# A nanobody against 3-phosphoglycerate kinase

The target is a sequence from Gammaproteobacteria annotated as 3-phosphoglycerate kinase, possibly a single domain of the protein.

Target sequence: MKLWSWLMLLIFTSCANTYGDFLPIDLDGNYRDVGIRVDASYIGNLAAIELENTSNDLLDCKGVFHSGPEQDVIRRVVLAPGSETLLSAKFFRHVIRLKININCEVSS

Starting nanobody: DVQLQASGGGSVQAGGSLRLSCVASQNISRFLLMGWYRQVPGSQRERVALILGEYIAAAGSVEGRFTISRDNAKNSIYLQMNNLKPEDSAVYYCRAAKTPVYWGQGTQVTVSS

The two are predicted to dock like this:
């Protein structure tokens, strides 16, 4: 009785920390003119940006994630025409205001 | 390649509840971002709720009513939708991303007044 009841009480999935509404992101850089679409988000100490190459060109992209006083996180990717990818950054502290600079150019 | 199968949609009265499920063909513990999006015909897809790593967020319009969760053992993510309103009517899509990004096929939710 007691043992299997405790097993039922111990059956749980990892609960993630819950936050409210999606927060705005300061997103800049030269990527729209070359055909990159973006969708960025951050929750807690994690930041992510989805990149979609809507052009017919192979694109070389650099993303710089900036959060407060912490060191910037730099990510690079080469995107084939029509492809999507995810760039991410993990900070030590919770992100209060995320800034992402994305620059993309035709790869040669 | 990862396939995502969405289910659990249907018709309910306003104030009702539904639970959407999205089952992946692979281990979901590998994905950094998982979530639910919704789309009404003629409109852009909008984010409903996301899991990013160990964190969760939801759109303000559904906060307190919708809860996203995951079960790594069943390779599934869920959206518990409570106190449904007519404006929640949409096709709901699940998404998972690490590299590359994957979408489910969608499941229709209709809420009548």

Numbering runs sequentially along each chain and follows no antibody scheme. The site lies mostly on the target's β-strands, where the hydrophobic Phe22, Ile43, Leu46 and Leu86 share the surface with the acidic Asp39, Glu50 and Glu84.

All structures and effects described here come from computation, and none from experiment. Each design changes the binder and is compared with the running best, initially the starting nanobody. Only improvements are carried forward.

## 1. Binder position 50

This design has isoleucine in place of Leu50, a CDR2 residue resting against the target's Phe22. After the change, the binder is predicted to bind about as before. Isoleucine keeps that contact and also reaches target Ile43, so the isomers appear to serve equally well.

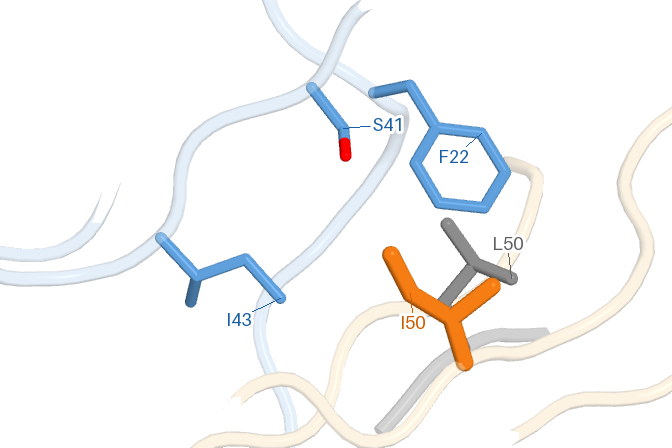
Isoleucine (orange) in place of Leu50 (gray), with target Phe22, Ser41 and Ile43 (blue). The close-ups each come from a single predicted structure, whose polar contacts are dashed; the text follows the consensus of the predictions, so the two can differ.

## 2. Binder position 98

Proline goes in place of Lys98 in CDR3, which only grazes target Leu86. The modelled interaction is essentially undisturbed. Proline makes no lasting contact, while binder Ala57 picks up target Tyr19. The lysine probably has little to lose.

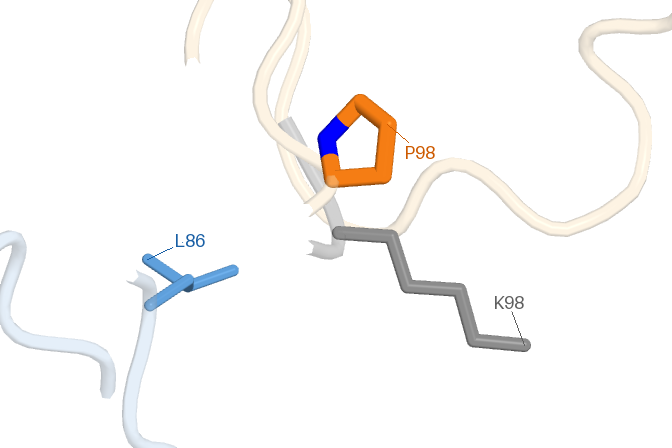
Proline in place of Lys98, with target Leu86.

## 3. Binder position 52

Glutamate stands in place of Leu52 in CDR2, which nestles against target Tyr42, Ile43, Leu46 and Ala47. In the prediction, this mutant looks like a step backward. The binder docks differently, with glutamate touching target Leu86 and hydrogen-bonding to Ser88. A charge is probably ill suited to the largely nonpolar patch that leucine covers.

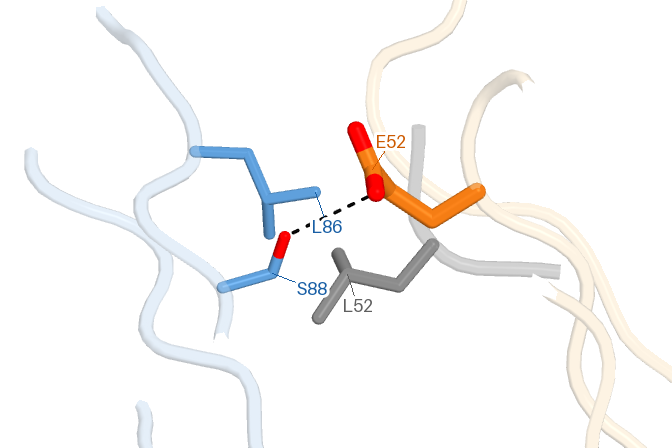
Glutamate in place of Leu52, with target Leu86 and Ser88 and the old binder laid onto the new pose.

## 4. Binder position 56

Here tryptophan is in place of Ile56, a CDR2 residue that touches target Ala16 and pairs its backbone with those of Asn17 and Tyr19. If we introduce this change, we can expect steady binding. The ring lies against target Asn17 and Tyr19, but the backbone bonds disappear and binder Tyr55 leaves target Tyr19. Gains and losses may cancel.

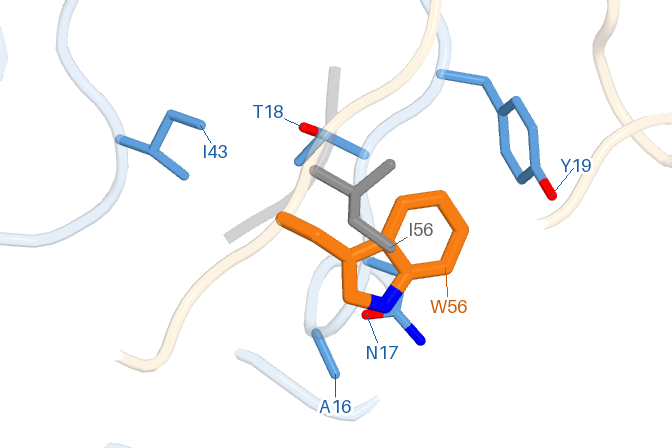
Tryptophan in place of Ile56, with target Ala16, Asn17 and Tyr19.

## 5. Binder position 97

Glycine goes in place of Ala97 in CDR3, which sits against target Leu86. The change probably impairs binding severely, according to the computation. No reliable arrangement of the complex emerges, so contacts cannot be read. Losing the methyl group may both remove packing and loosen the loop.

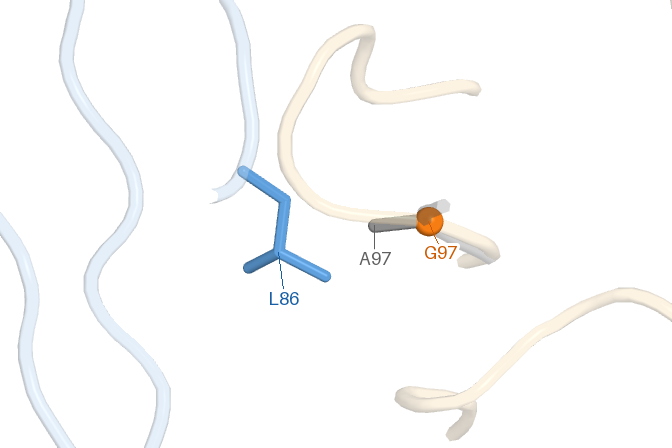
Glycine in place of Ala97, laid onto the earlier pose beside target Leu86.

## 6. Binder positions 55 and 56

CDR2 receives arginine in place of Tyr55 and leucine in place of Ile56. The tyrosine spreads over target Asn17, Tyr19, Ile43, Gly44 and Leu46 and hydrogen-bonds to Asn45, while the isoleucine pairs with the target's backbone. After these changes, the binder is expected to bind more loosely. It shifts, and neither new residue keeps a stable contact. Either change could be responsible.

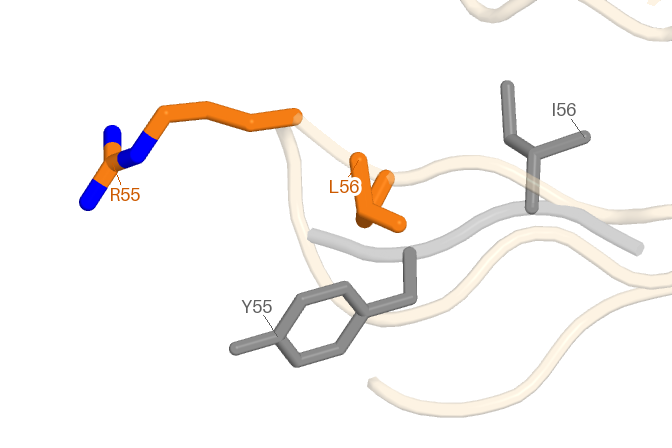
Arginine in place of Tyr55 and leucine in place of Ile56, with the old binder laid onto the new pose.

## 7. Binder positions 50 and 101

This design has tryptophan in place of Leu50, which touches target Phe22, and tyrosine in place of CDR3's Val101, which touches target Glu84 and Thr85. Due to this pair, the predicted interaction is badly undermined. The binder cannot be placed with confidence. Either large ring might crowd the interface, but their effects cannot be separated.

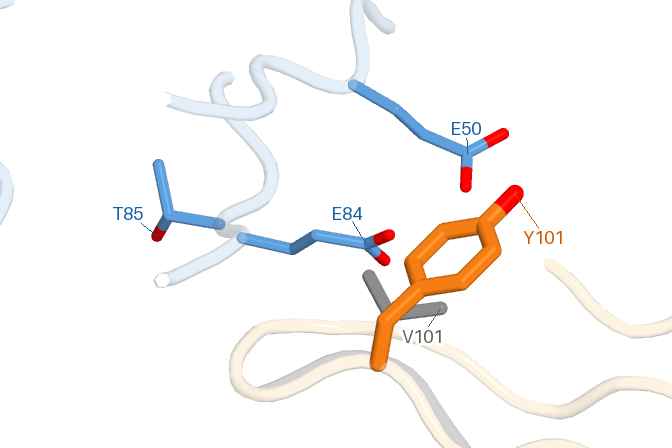
Tyrosine in place of Val101, laid onto the earlier pose with target Glu50, Glu84 and Thr85.

## 8. Binder position 57

Lysine stands in place of Ala57 in CDR2, which meets target Phe22 and Ile43. The modelled mutant looks neither better nor worse. Lysine keeps the same partners, perhaps through the hydrocarbon part of its side chain, while binder Tyr55 loses touch with target Tyr19.

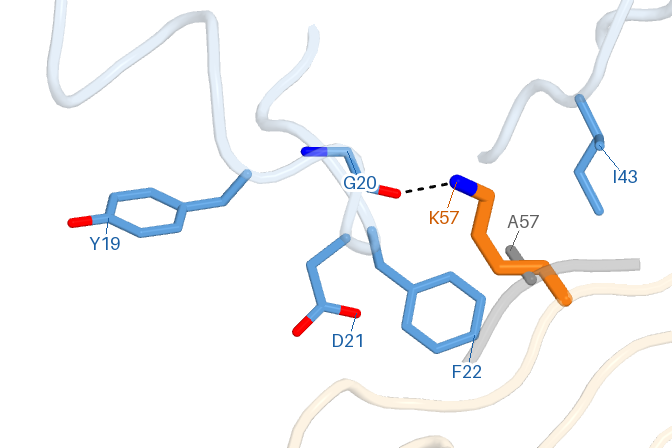
Lysine in place of Ala57, with target Tyr19, Phe22 and Ile43.

## 9. Binder position 55

Glycine goes in place of Tyr55, removing the ring that spans target Asn17, Tyr19 and the stretch from Ile43 to Leu46. With this change we can expect tighter binding, and the design becomes the running best.

Glycine merely brushes target Ile43. Binder Leu33 gains contact with target Glu50, and binder Arg47 loses its salt bridge to target Asp39. These contacts do not explain the gain; glycine may let CDR2 settle with less strain.

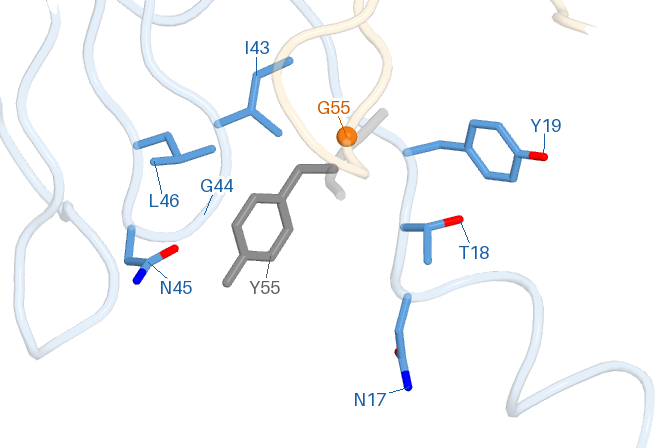
Glycine in place of Tyr55, with target Asn17, Tyr19, Ile43, Asn45 and Leu46.

## 10. Binder position 50

Lysine is tried in place of Leu50, the neighbor of target Phe22. The change is predicted to impair binding. Lysine forms salt bridges with target Asp39 and Glu50 and a hydrogen bond with Ser41, but the binder shifts. Its Arg47 regains target Asp39 while leaving Phe22 and Ala40, and its Tyr37 loses a hydrogen bond to target Glu50. The new polar contacts apparently do not repay the disruption.

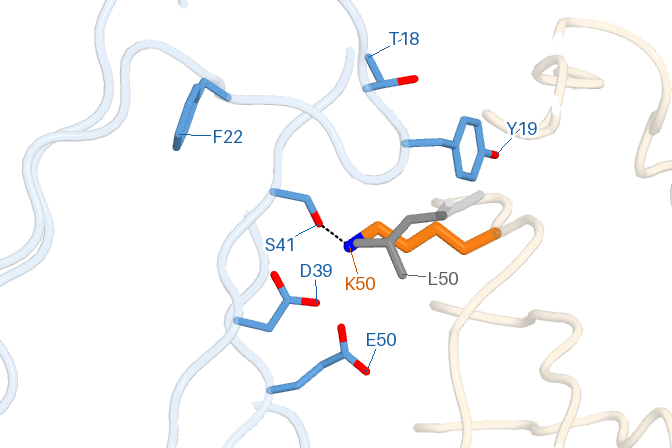
Lysine in place of Leu50, with target Phe22, Asp39, Ser41 and Glu50.

## 11. Binder position 95

Asparagine goes in place of Arg95, the CDR3 residue that forms salt bridges with target Glu50 and Glu84. After this change, the binder is predicted to bind far more loosely, and its placement is uncertain. A short, neutral side chain probably cannot link these acids as arginine does.

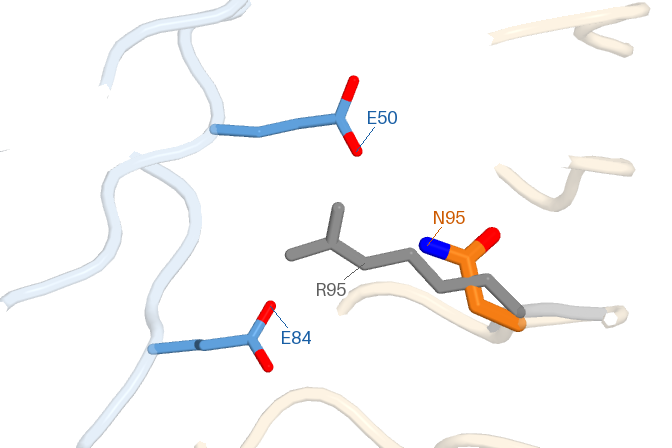
Asparagine in place of Arg95, laid onto the earlier pose with target Glu50 and Glu84.

## 12. Binder position 57

This design has leucine in place of Ala57, beside target Phe22 and Ile43. Due to the change, the modelled interaction is reinforced, and Leu57 joins Gly55 in the running best. Leucine keeps alanine's partners and adds target Gly20. Binder Leu32 now reaches target Leu46, and binder Leu52 reaches target Ser41. Since lysine brings no gain here, nonpolar bulk seems to matter more than length.

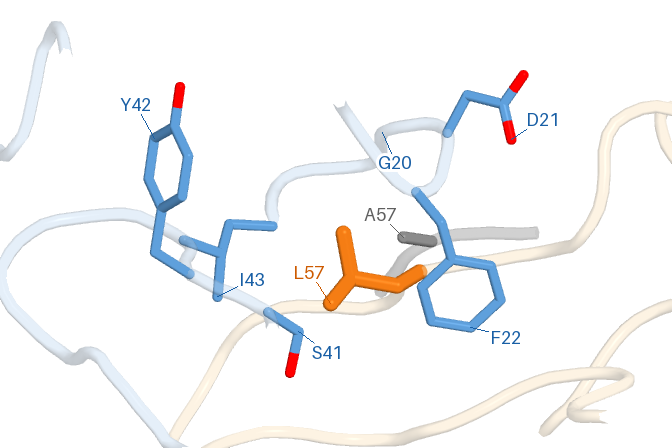
Leucine in place of Ala57, with target Gly20, Phe22 and Ile43.

## 13. Binder positions 50 and 98

Lysine in place of Leu50 is combined with glycine in place of Lys98. The old residues touch target Phe22 and, faintly, Leu86, respectively. In the prediction, this mutant looks level with the running best and is not kept.

Binder Lys50 hydrogen-bonds to target Ser41 and pairs with target Glu50, while Gly98 forms a backbone hydrogen bond with target Leu86. Glycine may offset a cost of lysine, although Leu57 has also arrived since lysine was tried alone.

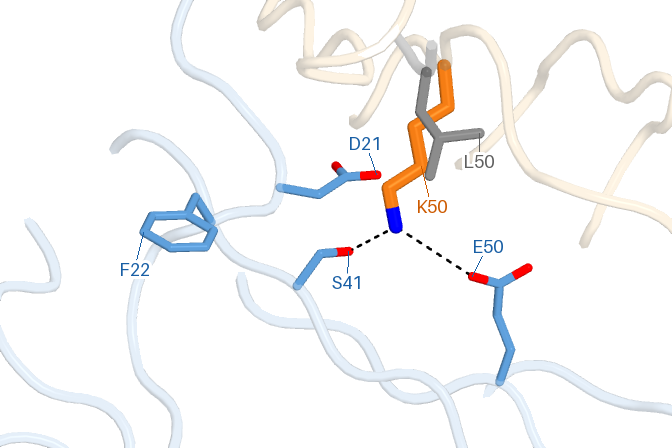
Lysine in place of Leu50, with target Phe22, Ser41 and Glu50.

## 14. Binder positions 34 and 98

Leucine in place of Met34 accompanies glycine in place of Lys98. The methionine, in CDR1, has no persistent target contact, and the lysine skims target Leu86. If we introduce both, we can expect tighter binding, and they enter the running best.

Leu34 also stays clear of the target, and Gly98 only brushes target Thr85 and Leu86, so contacts offer no clear explanation. Internal packing or loop shape may improve, but neither change can be credited alone.

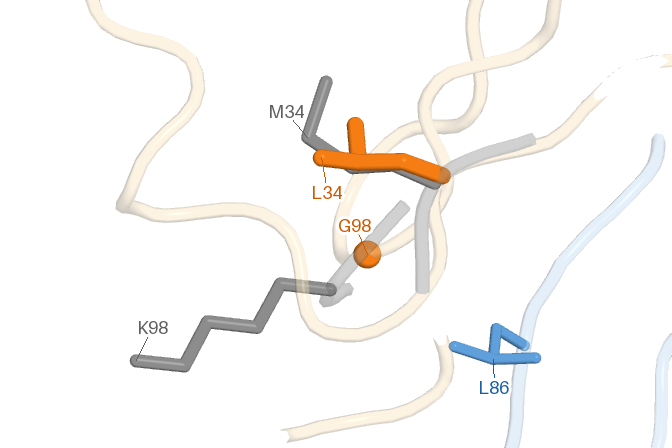
Glycine in place of Lys98 and leucine in place of Met34, with target Leu86.

## 15. Binder position 50

Tyrosine stands in place of Leu50, which still lies against target Phe22. The computation suggests that this impairs binding. Tyrosine keeps the contact and adds hydrogen bonds to target Ser41 and Glu50. Accommodating a larger, more polar group may cost more than those bonds return.

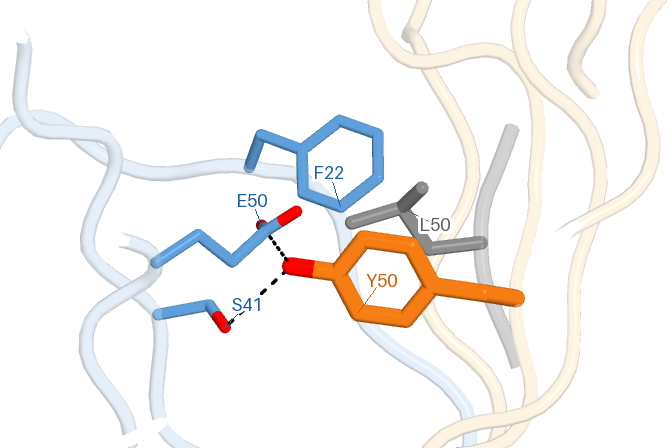
Tyrosine in place of Leu50, with target Phe22, Ser41 and Glu50.

## 16. Binder position 55

Glutamate goes in place of Gly55, which lightly touches target Thr18 and Ile43. After the change, the binder is expected to bind more loosely. Glutamate rests on target Ile43, but binder Ile56 loses a backbone hydrogen bond to target Thr18, and binder Tyr37 loses packing against target Glu50. As with tyrosine, a side chain here may hinder the loop's fit.

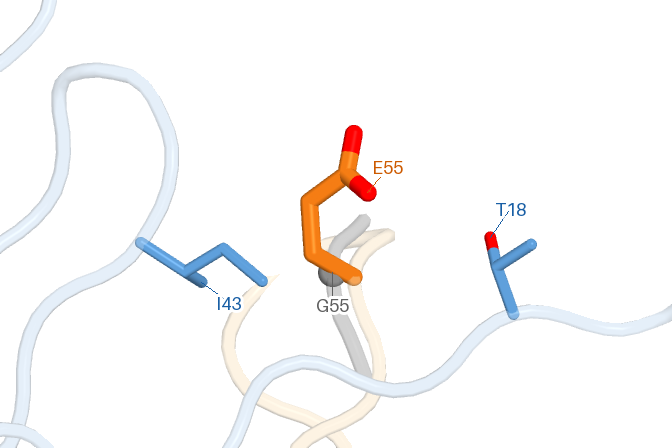
Glutamate in place of Gly55, with target Thr18 and Ile43.

## 17. Binder positions 58 and 95

Tyrosines go in place of Ala58, whose CDR2 backbone bonds to target Gly20, and Arg95, the partner of target Glu50 and Glu84. Due to these changes, the predicted interaction is undermined.

Tyr58 keeps the backbone bond and touches target Tyr19. Tyr95 hydrogen-bonds to target Glu50, but the salt bridges are gone, as is one from binder Arg47 to that glutamate. Lost charge pairing is a plausible cause, in keeping with design 11, though Tyr58 may contribute.

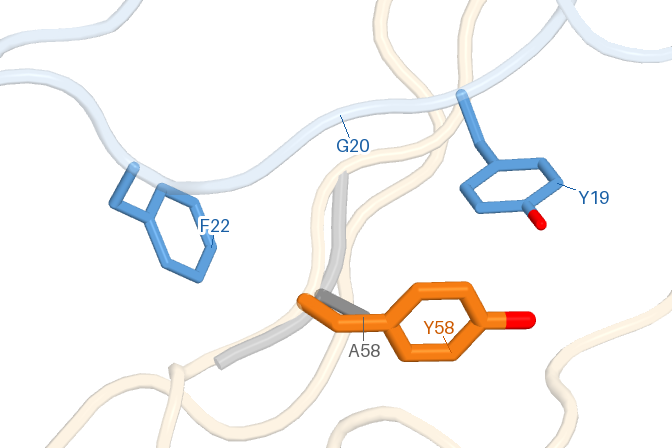
Tyrosine in place of Ala58, with target Tyr19, Gly20 and Phe22.

## 18. Binder position 97

This design has leucine in place of Ala97, next to target Leu86. The modelled mutant looks like a step backward, although leucine touches both Leu86 and Glu50 of the target. With glycine also unfavorable, the position seems to suit a side chain about the size of a methyl group.

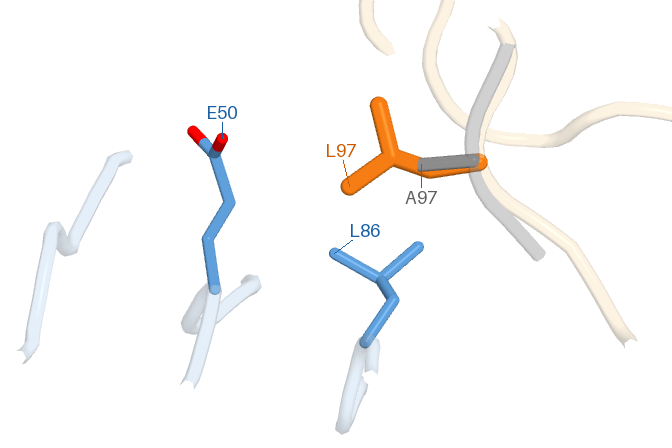
Leucine in place of Ala97, with target Glu50 and Leu86.

## 19. Binder position 57

Glycine stands in place of Leu57, which covers target Gly20, Phe22 and Ile43. The change is predicted to impair binding. Glycine scarcely reaches those residues, binder Leu52 leaves target Ser41, and binder Ile56 loses its backbone bonds to target Thr18 and Gly20. Leucine's packing probably steadies the neighboring backbone as well.

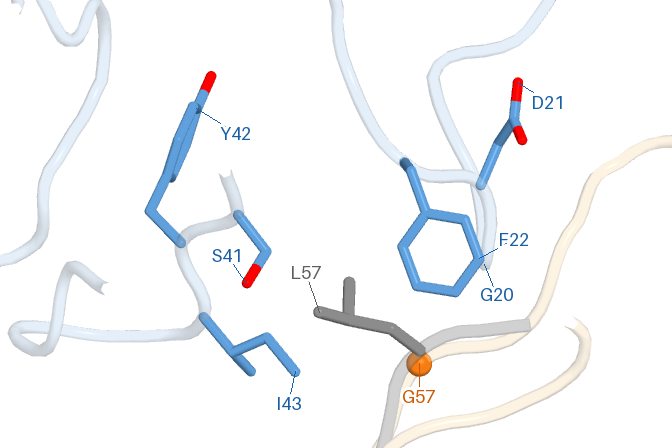
Glycine in place of Leu57, with target Gly20, Phe22, Ser41 and Ile43.

## What the target wants from a binder

The best overall is design 14, predicted to bind far better than the start and with a confidently modelled interface. It carries leucine in place of Met34 and Ala57, and glycine in place of Tyr55 and Lys98.

Final sequence: DVQLQASGGGSVQAGGSLRLSCVASQNISRFLLLGWYRQVPGSQRERVALILGEGILAAGSVEGRFTISRDNAKNSIYLQMNNLKPEDSAVYYCRAAGTPVYWGQGTQVTVSS

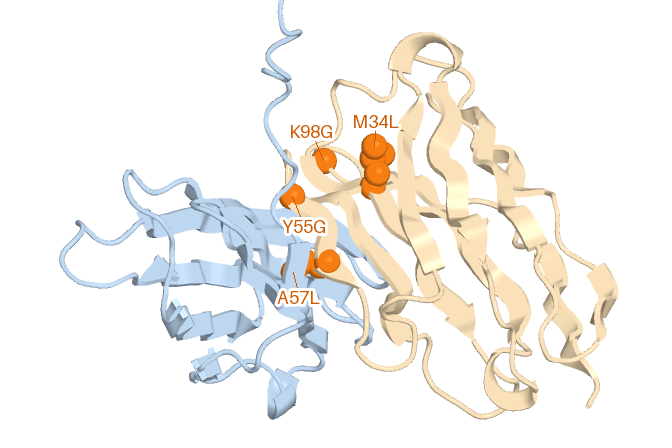
The final complex, with the target pale blue, the binder pale orange and the side chains that differ from the start as orange spheres.

The predictions favor aliphatic side chains over the target's hydrophobic surface. Binder Leu50 and Leu57 meet target Phe22, binder Leu52 covers target Ile43 and Leu46, and binder Leu32, Leu33 and the small Ala97 gather around target Leu86. They also favor arginine at binder position 95, bridging target Glu50 and Glu84 alongside the framework's Tyr37, Arg47 and Trp103, which are not themselves varied.

In CDR2, the favored arrangement has glycine at 55, with the backbone of residues 56 and 58 bonded to the target at Thr18 and Gly20. Binder Leu34 and Gly98 are supported only as a pair.

The predictions argue against an acid at binder position 52 or 55, glycine at 57 or 97, extra bulk at 97, loss of Arg95, and lysine or tyrosine as a lone change at 50. Added contacts are an unreliable guide here: new hydrogen bonds can accompany weaker predicted binding, while removing a well-connected tyrosine strengthens it.